Residue swaps in a minibinder against a DUF2513 domain-containing protein

The binder covers a surface where acidic side chains surround a small aromatic and aliphatic patch. This surface belongs to a DUF2513 domain-containing protein from Gammaproteobacteria, and the binder is a three-helix minibinder of 70 residues. All structures and binding outcomes here are computed predictions, not measurements.

Target sequence: MDLQIDDFYKDAASGLLMLYQAFPRKMALYVEDLIGREEPDEFGLPSKRHQACLGALLWLAEEGYLRFESTIAYDALDQAVLTEKGFLRLSRAIPHALREGEVLPPSVRRVHATLAFQLREALAQQHGERTARLTRLLFESSLSVPGDIV

Starting binder: SPEVAKQLRELREAARELRRELRAAGNDRDQPVAVELLKRIEAAESSPNAAELYPELKREFEELKARVQQ

Structure prediction before any mutation:
């Protein structure tokens, strides 16, 4: 089973959501805050799991979802912040969530319908398949038609 | 110096744990201080001046730790 792709979606989502919470304030985005502490190997190098998460964050920067000024060793991206693209993608309203939230006050309904909120809920539930689908939706230039998100 | 290198690694681990605690507590004031301290500790680990830097870095860590525990 290829769990590396599932890890990538989880790591990308977790990293972007942490920056979303701080937006527009820059922060040091630490890998250990996303995946927990991993012991280095016998040579002092980061674990493979740690390296994969850092790689996902660097890829997100290359694709224009976040920017940062420098790295802190292998531990963090320093002065990291979402780009306009990253922020707007996470702020998108998901049509099904808007419909399901219509009993809520308007301001709460709007927040609950965002991709960011739905993705945070999926991560909190450890729902790997939903996390992957929502993260793929985040990468799309436009939202799919209703019925693609569950 | 192997002894200083070990001391710096231990200090880095302690500072890393303090940073995690500050983050878990939502302490936005002191989180950046812990981050800067970690960067300086890491720079000292690869510095020819490690032995001169360690006492100051340890003092700063103890001051931060004491302040956070108040």
């Amino acid at each position: 089973m290829d769990l590396q792709i599932d890890d990538f979606y989880k790591d990308a989502a977790s990293g972007l959501l942490m920056l979303y919470q701080a937006f527009p304030r820059k922060m040091a985005l630490y890998v250990e805050d996303l995946i927990g502490r991993e012991e280095p190997d016998e040579f002092g190098l980061p674990s493979k799991r740690h390296q994969a998460c850092l790689g996902a964050l660097l890829w997100l920067a290359e694709e224009g979802y976040l920017r940062f000024e420098s790295t802190i060793a292998y531990d963090a991206l320093d002065q990291a912040v979402l780009t306009e693209k990253g922020f707007l993608r996470l702020s998108r309203a998901i049509p099904h969530a808007l419909r399901e939230g219509e009993v809520l006050p308007p301001s709460v309904r709007r927040v609950h319908a965002t991709l960011a909120f739905q993705l945070r809920e999926a991560l909190a539930q450890q729902h790997g398949e939903r996390t992957a689908r929502l993260t793929r939706l985040l990468f799309e230039s436009s939202l799919s038609v209703p019925g693609d998100i569950v | 110096s192997p002894e200083v290198a070990k001391q710096l690694r231990e200090l880095r681990e302690a500072a890393r744990e303090l940073r995690r605690e500050l983050r878990a507590a939502g302490n936005d004031r002191d989180q950046p201080v812990a981050v800067e301290l970690l960067k300086r500790i890491e720079a000292a680990e690869s510095s020819p001046n490690a032995a001169e830097l360690y006492p100051e870095l340890k003092r700063e860590f103890e001051e931060l730790k004491a302040r956070v525990q108040q």

In the starting model, helix 1 of the binder forms salt bridges from Glu13 to target Arg37, Arg16 to target Asp75, Arg19 to target Glu32 and Asp33, and Arg23 to target Asp33. On helix 2, Val35 rests against target Ala28, while Lys39 lies along target Ile72 and pairs with target Asp78. Each round modifies the best design so far, and its swaps carry forward only if they improve on it.

Round 1 introduces L22A/F61Y, which is expected to reduce affinity. Neither binder position, on helices 1 and 3, holds a steady target contact before or after. The binder nevertheless shifts: its Arg16 gains target Tyr74 and its Arg19 trades target Asp33 for Asp75, while its Glu13 and Val35 lose their partners. Altered packing within the helical bundle may be responsible.

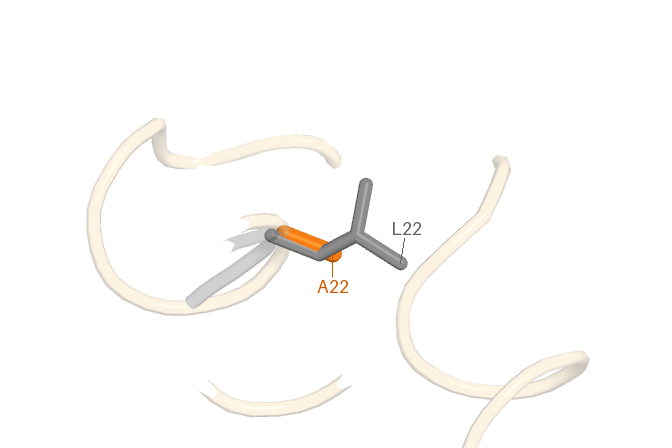
L22A, with the old binder laid onto the new pose, the old side chain gray and the new orange; target residues, blue in close-ups, are too distant to appear. Dashes in these pictures mark polar contacts in a single prediction; the text counts only contacts that most of the models share.

In round 2, R16M/Q69H is predicted to bind more tightly, and both swaps are kept. Binder Arg16 paired with target Asp75 but sat near the positive target Arg37; Met16 instead nestles against target Tyr30 and Glu32. Binder Arg20 gains a salt bridge to target Glu32, while binder Glu13 loses its own. Position 69 on helix 3 stays unengaged. A flexible nonpolar side chain plausibly suits the tyrosine ring and relieves repulsion, though the swaps are not tested separately.

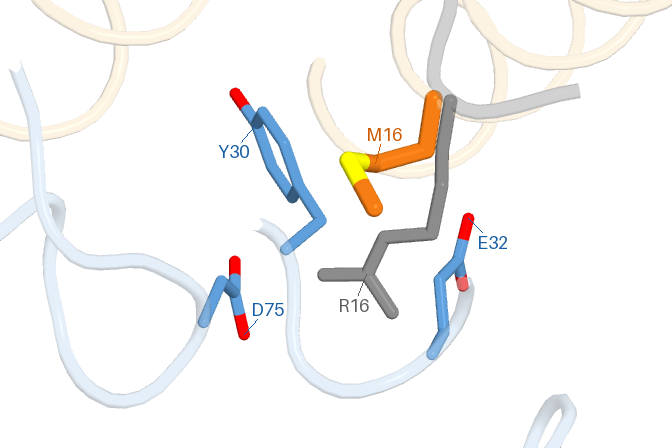
R16M beside target Tyr30, Glu32 and Asp75.

R19E/L38Y, in round 3, underperforms heavily in silico. Binder Arg19 bridged target Glu32 and Asp33, whereas Glu19 hydrogen-bonds to target Tyr30 and lies near the similarly charged Asp75. On helix 2, Leu38 only grazed target Tyr30, and Tyr38 meets target Ala73 in a shifted pose. Charge reversal beside an acidic patch is a likely cause, and the added bulk may contribute.

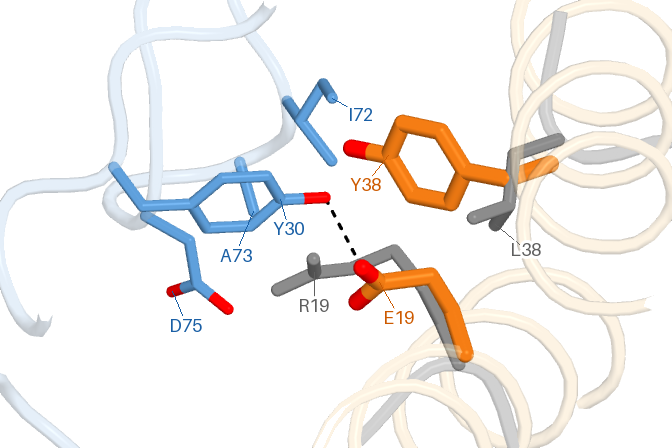
R19E/L38Y with target Tyr30, Ile72, Ala73 and Asp75, the old binder laid onto the new pose.

Round 4 tries K6R/P55E and leaves predicted affinity about the same. These binder positions, on helices 1 and 3, make no lasting contact with the target in either form. Neither swap is retained.

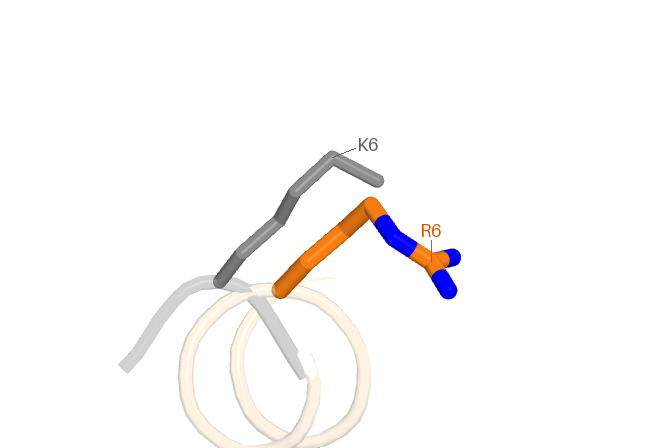
K6R, with no target residue near enough to draw.

With R23F/K39L in round 5, the binder is predicted to bind far more weakly. Its Arg23 and Lys39 formed salt bridges to target Asp33 and Asp78, respectively, and the variant cannot be placed reliably on the target. Nonpolar side chains cannot pair with carboxylates, so removing a charged contact from both helices at once may be too costly.

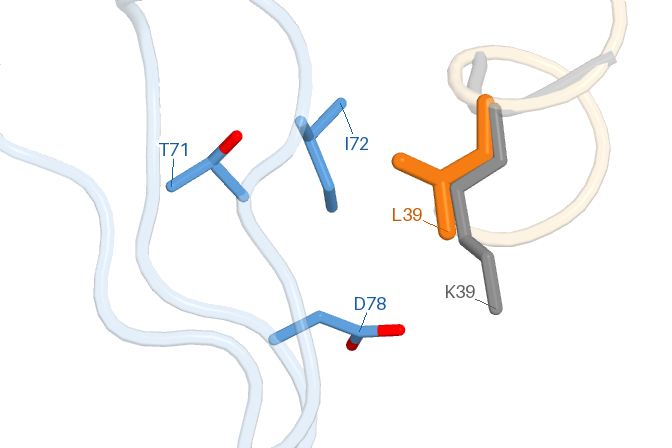
K39L laid onto the earlier pose, near target Thr71, Ile72 and Asp78.

Round 6 brings R12P/R23P, which is expected to reduce affinity sharply. Binder Arg12 only brushed target Asp75, while binder Arg23 paired with target Asp33. No dependable complex emerges. Proline lacks the backbone hydrogen that a helix needs for its hydrogen bonds, so the swaps probably distort helix 1 as well as removing a salt bridge.

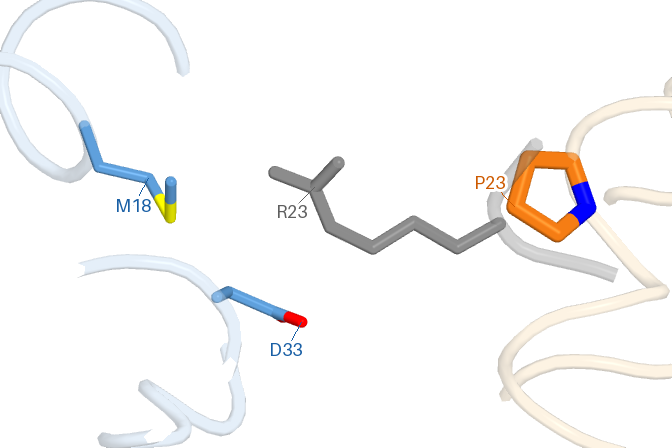
R23P laid onto the earlier pose, near target Met18 and Asp33.

In round 7, R19L/K39F underperforms by a wide margin in silico. Binder Arg19 and Lys39 lay against target Tyr30 and Ile72 while their charged tips reached target Glu32, Asp33 and Asp78. The variant's placement is uncertain. Leucine and phenylalanine offer nonpolar surface, but apparently that cannot replace the charge pairing.

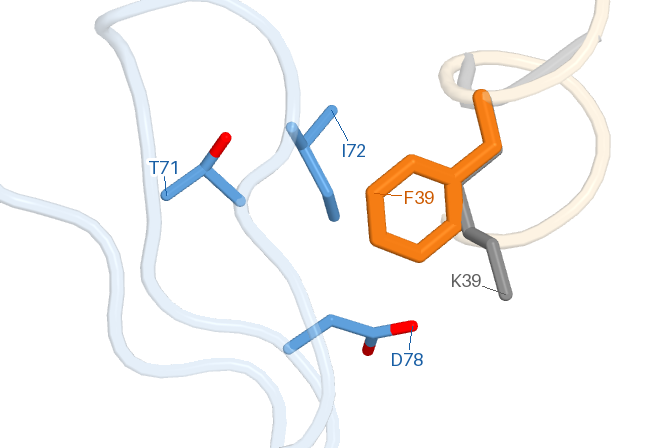
K39F laid onto the earlier pose, beside target Thr71, Ile72 and Asp78.

Round 8 tests R19T/R20E, and much weaker binding is predicted. Both helix 1 arginines formed salt bridges to target Glu32, with Arg19 also reaching target Asp33. The new contacts cannot be assigned with confidence. A short threonine and a negative glutamate presumably leave this stretch poorly matched to the target's acids.

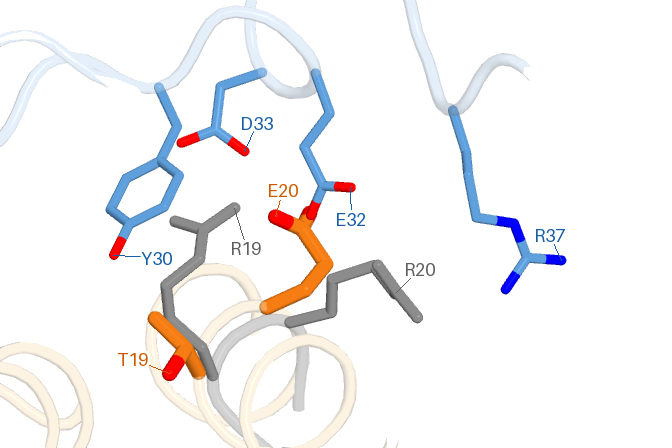
R19T/R20E laid onto the earlier pose, with target Tyr30, Glu32, Asp33 and Arg37.

R12Y/V35T, in round 9, is expected to enhance affinity and becomes the best design so far. Where binder Arg12 hardly reached target Asp75, Tyr12 hydrogen-bonds to it and presses against both it and target Ile72. On helix 2, Thr35 exchanges valine's contact with target Ala28 for a hydrogen bond to target Tyr30. Binder Met16 also gains target Asp75, and binder Glu17 pairs with target Arg37. Both new side chains combine a hydroxyl with nonpolar surface, which seems to suit this mixed patch, although their shares of the gain are unresolved.

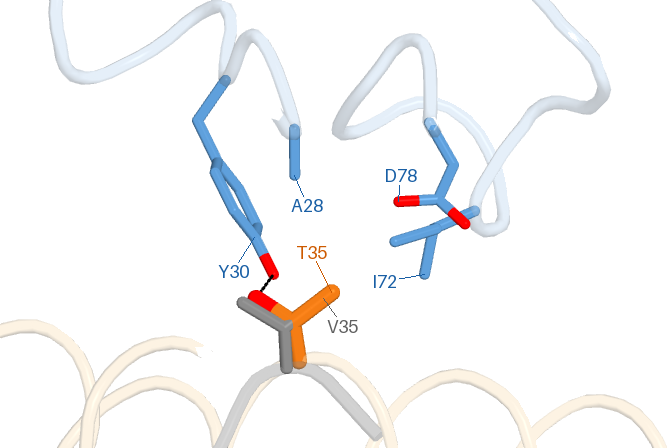
V35T among target Ala28, Tyr30, Ile72 and Asp78.

Round 10, R23V/Q31V, performs about equally in silico and is not adopted. Binder Val23 only skims target Asp33, where arginine made a salt bridge, and position 31 on helix 2 has no steady contact either way. The link from binder Glu17 to target Arg37 also disappears. Both bridges thus look dispensable here, suggesting that round 5 owed more to losing Lys39 or to the bulk of phenylalanine.

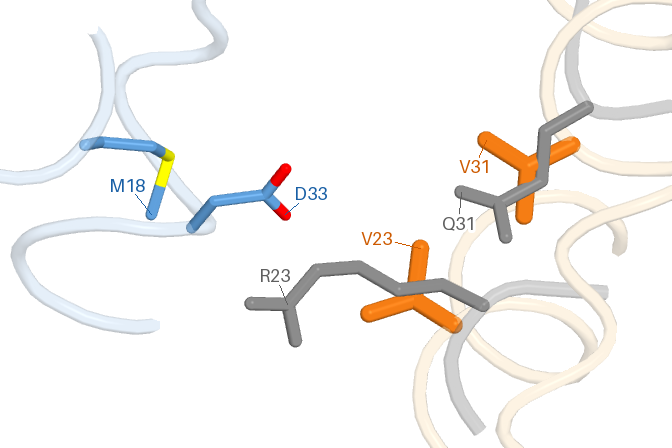
R23V/Q31V with target Met18 and Asp33.

In round 11, R19Q/K39E is predicted to bind much more weakly. Binder Gln19 stays against target Tyr30 and hydrogen-bonds to it, but lacks the bridges to target Glu32 and Asp33. Binder Glu39 still lies along target Ile72 and gains a hydrogen bond to target Ser70, yet puts negative charge beside target Asp78. Since much of the packing survives, charge is the likely difference.

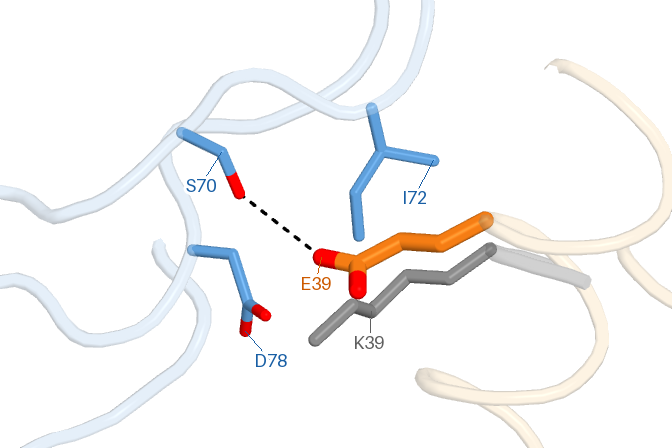
K39E beside target Ser70, Ile72 and Asp78.

Round 12 makes the swaps D28Q/D30N, which are expected to reduce affinity greatly. Neither binder Asp28, in a loop, nor Asp30, early in helix 2, had a steady target contact, yet the variant has no well-defined placement. The contacts do not explain this result. The aspartates might stabilize the turn between the binding helices.

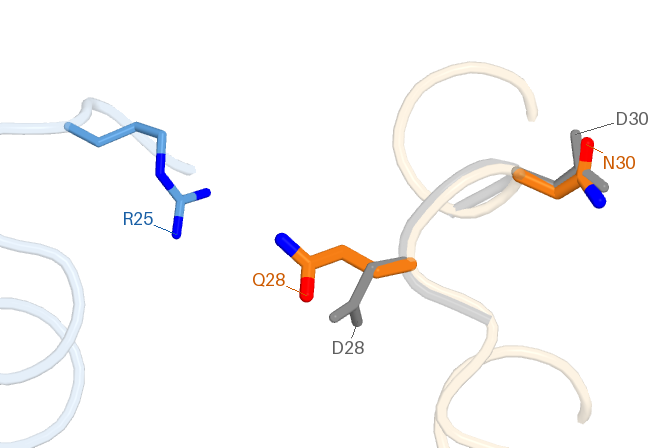
D28Q/D30N laid onto the earlier pose, with target Arg25.

For K6R/V33G in round 13, predicted affinity is essentially unchanged, and the swaps are dropped. Binder positions 6 and 33 do not engage the target before or after. Glycine often loosens a helix, but no cost is evident at this site in helix 2.

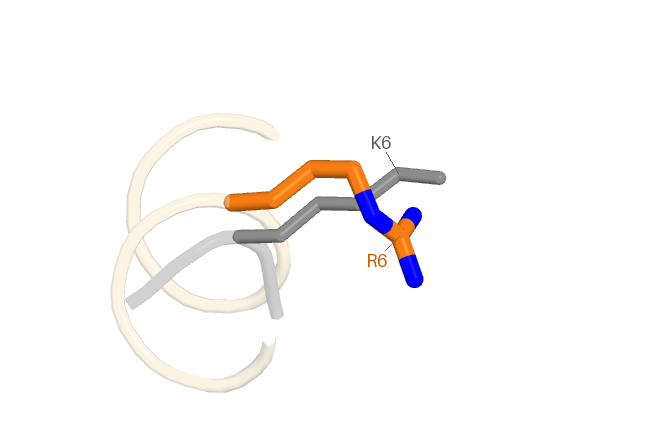
K6R, with no target residue within drawing range.

Round 14 examines R19E/R20V, which strongly underperforms in silico. The swaps remove the binder's bridges to target Glu32 and Asp33 from these positions, along with arginine stems that touched target Tyr30 and Arg37. No trustworthy pose results. As in round 3, a glutamate at position 19 is probably repelled by the acidic patch.

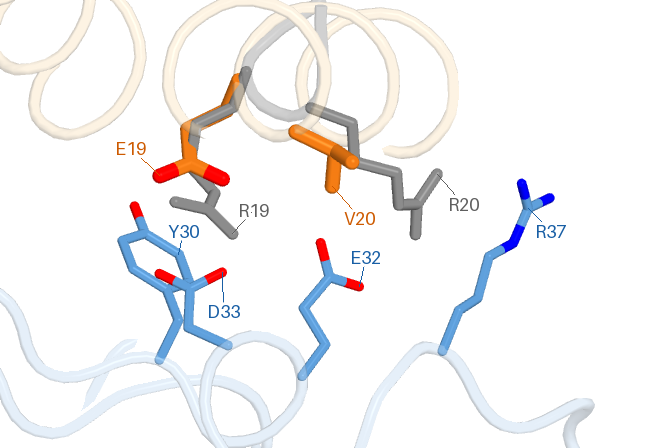
R19E/R20V laid onto the earlier pose, with target Tyr30, Glu32, Asp33 and Arg37.

R20S/R23K, in round 15, is predicted to bind more weakly. Binder Ser20 scarcely reaches target Glu32, with which arginine paired, and binder Lys23 touches target Asp33 without the former salt bridge. Binder Glu17 loses target Arg37 too. Because valine was tolerated at position 23, shortening Arg20 is the more plausible cause.

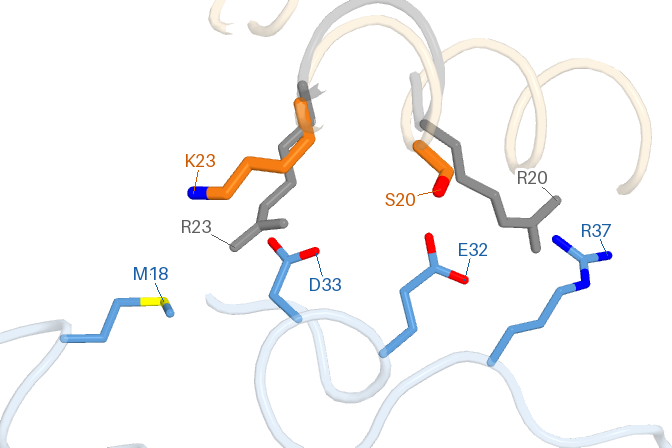
R20S/R23K with target Met18, Glu32, Asp33 and Arg37.

Round 16 introduces Y12N/M16W, and a large drop in affinity is expected. Binder Tyr12 and Met16 together covered target Ile72, Asp75 and Tyr30; their replacements cannot be positioned reliably. Asparagine may be too short to stand in for the ring, and tryptophan may be too bulky for the space that methionine filled.

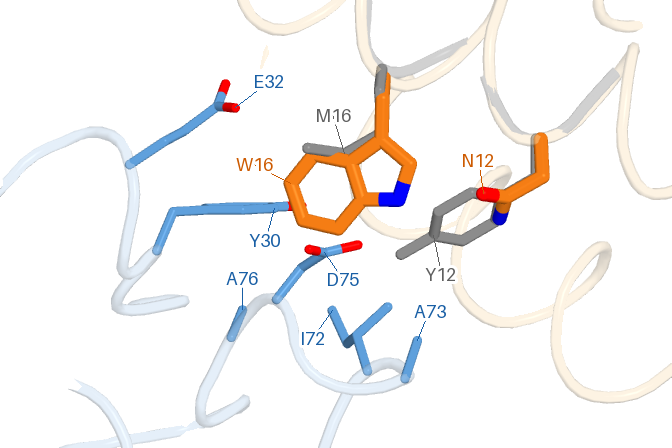
Y12N/M16W laid onto the earlier pose, with target residues including Tyr30, Glu32, Ile72 and Asp75.

In round 17, N27D/T35V underperforms in silico. Binder loop position 27 makes no steady contact in either form. Binder Val35 returns to target Ala28 and gives up the hydrogen bond to target Tyr30, while binder Tyr12 and Met16 lose touch with target Ile72 and Asp75, respectively. This supports a role for the threonine hydroxyl, though the new loop charge could also matter.

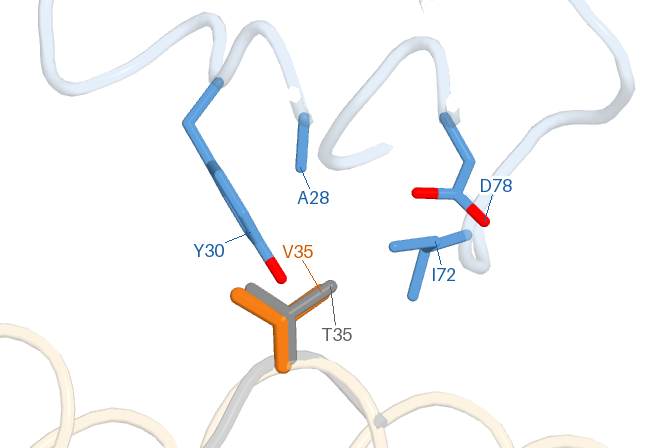
T35V among target Ala28, Tyr30, Ile72 and Asp78.

Round 18 tests Y12H/L38V, which is predicted to bind far more weakly. Binder Tyr12 engaged target Ile72 and Asp75, and binder Leu38 leaned on target Tyr30. The modelled complex is too uncertain to show new contacts. Both replacements are shorter and may fall short of these partners, and valine is also less suited to a helix.

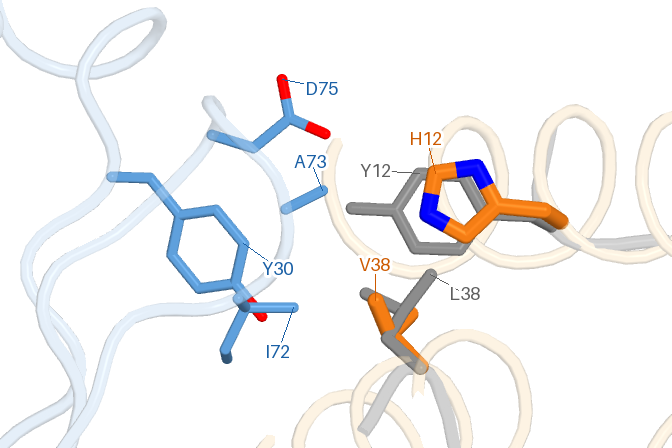
Y12H/L38V laid onto the earlier pose, with target Tyr30, Ile72, Ala73 and Asp75.

The best design overall comes from round 9 and carries R12Y/R16M/V35T/Q69H. It is predicted to bind far more tightly than the starting binder, with a confidently modelled interface.

Final binder: SPEVAKQLRELYEAAMELRRELRAAGNDRDQPVATELLKRIEAAESSPNAAELYPELKREFEELKARVHQ

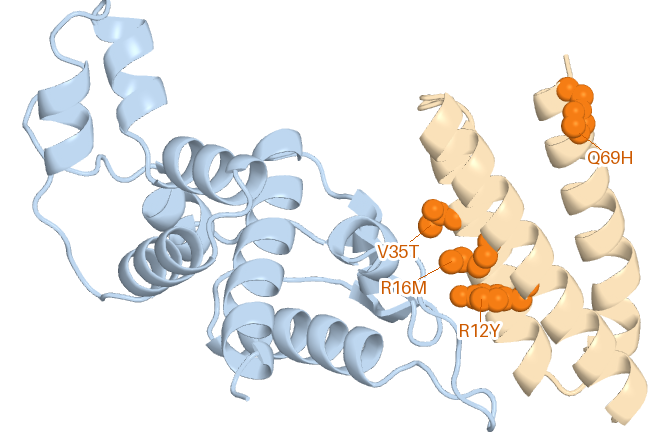
The final complex, with the target pale blue, the binder pale orange and side chains that differ from the start as orange spheres.

Against this target, the predictions favor long, positive binder side chains facing the acids: Arg19 at target Glu32 and Asp33, Arg20 at target Glu32, and Lys39 at target Asp78. Binder position 23 appears more forgiving. Over the central patch, they favor uncharged side chains of suitable reach: Tyr12 against target Ile72 and Asp75, flexible Met16 and Leu38 against target Tyr30, and the Thr35 hydroxyl hydrogen-bonded to that same tyrosine. Because the swaps come in pairs, these individual roles remain inferences. The predictions disfavor neutral or acidic replacements at binder positions 19, 20 and 39, shorter side chains at 12 and 38, tryptophan at 16 and prolines in helix 1. They also favor preserving the binder's Leu22 and Phe61, and its Asp28 and Asp30, even though none of these steadily touches the target.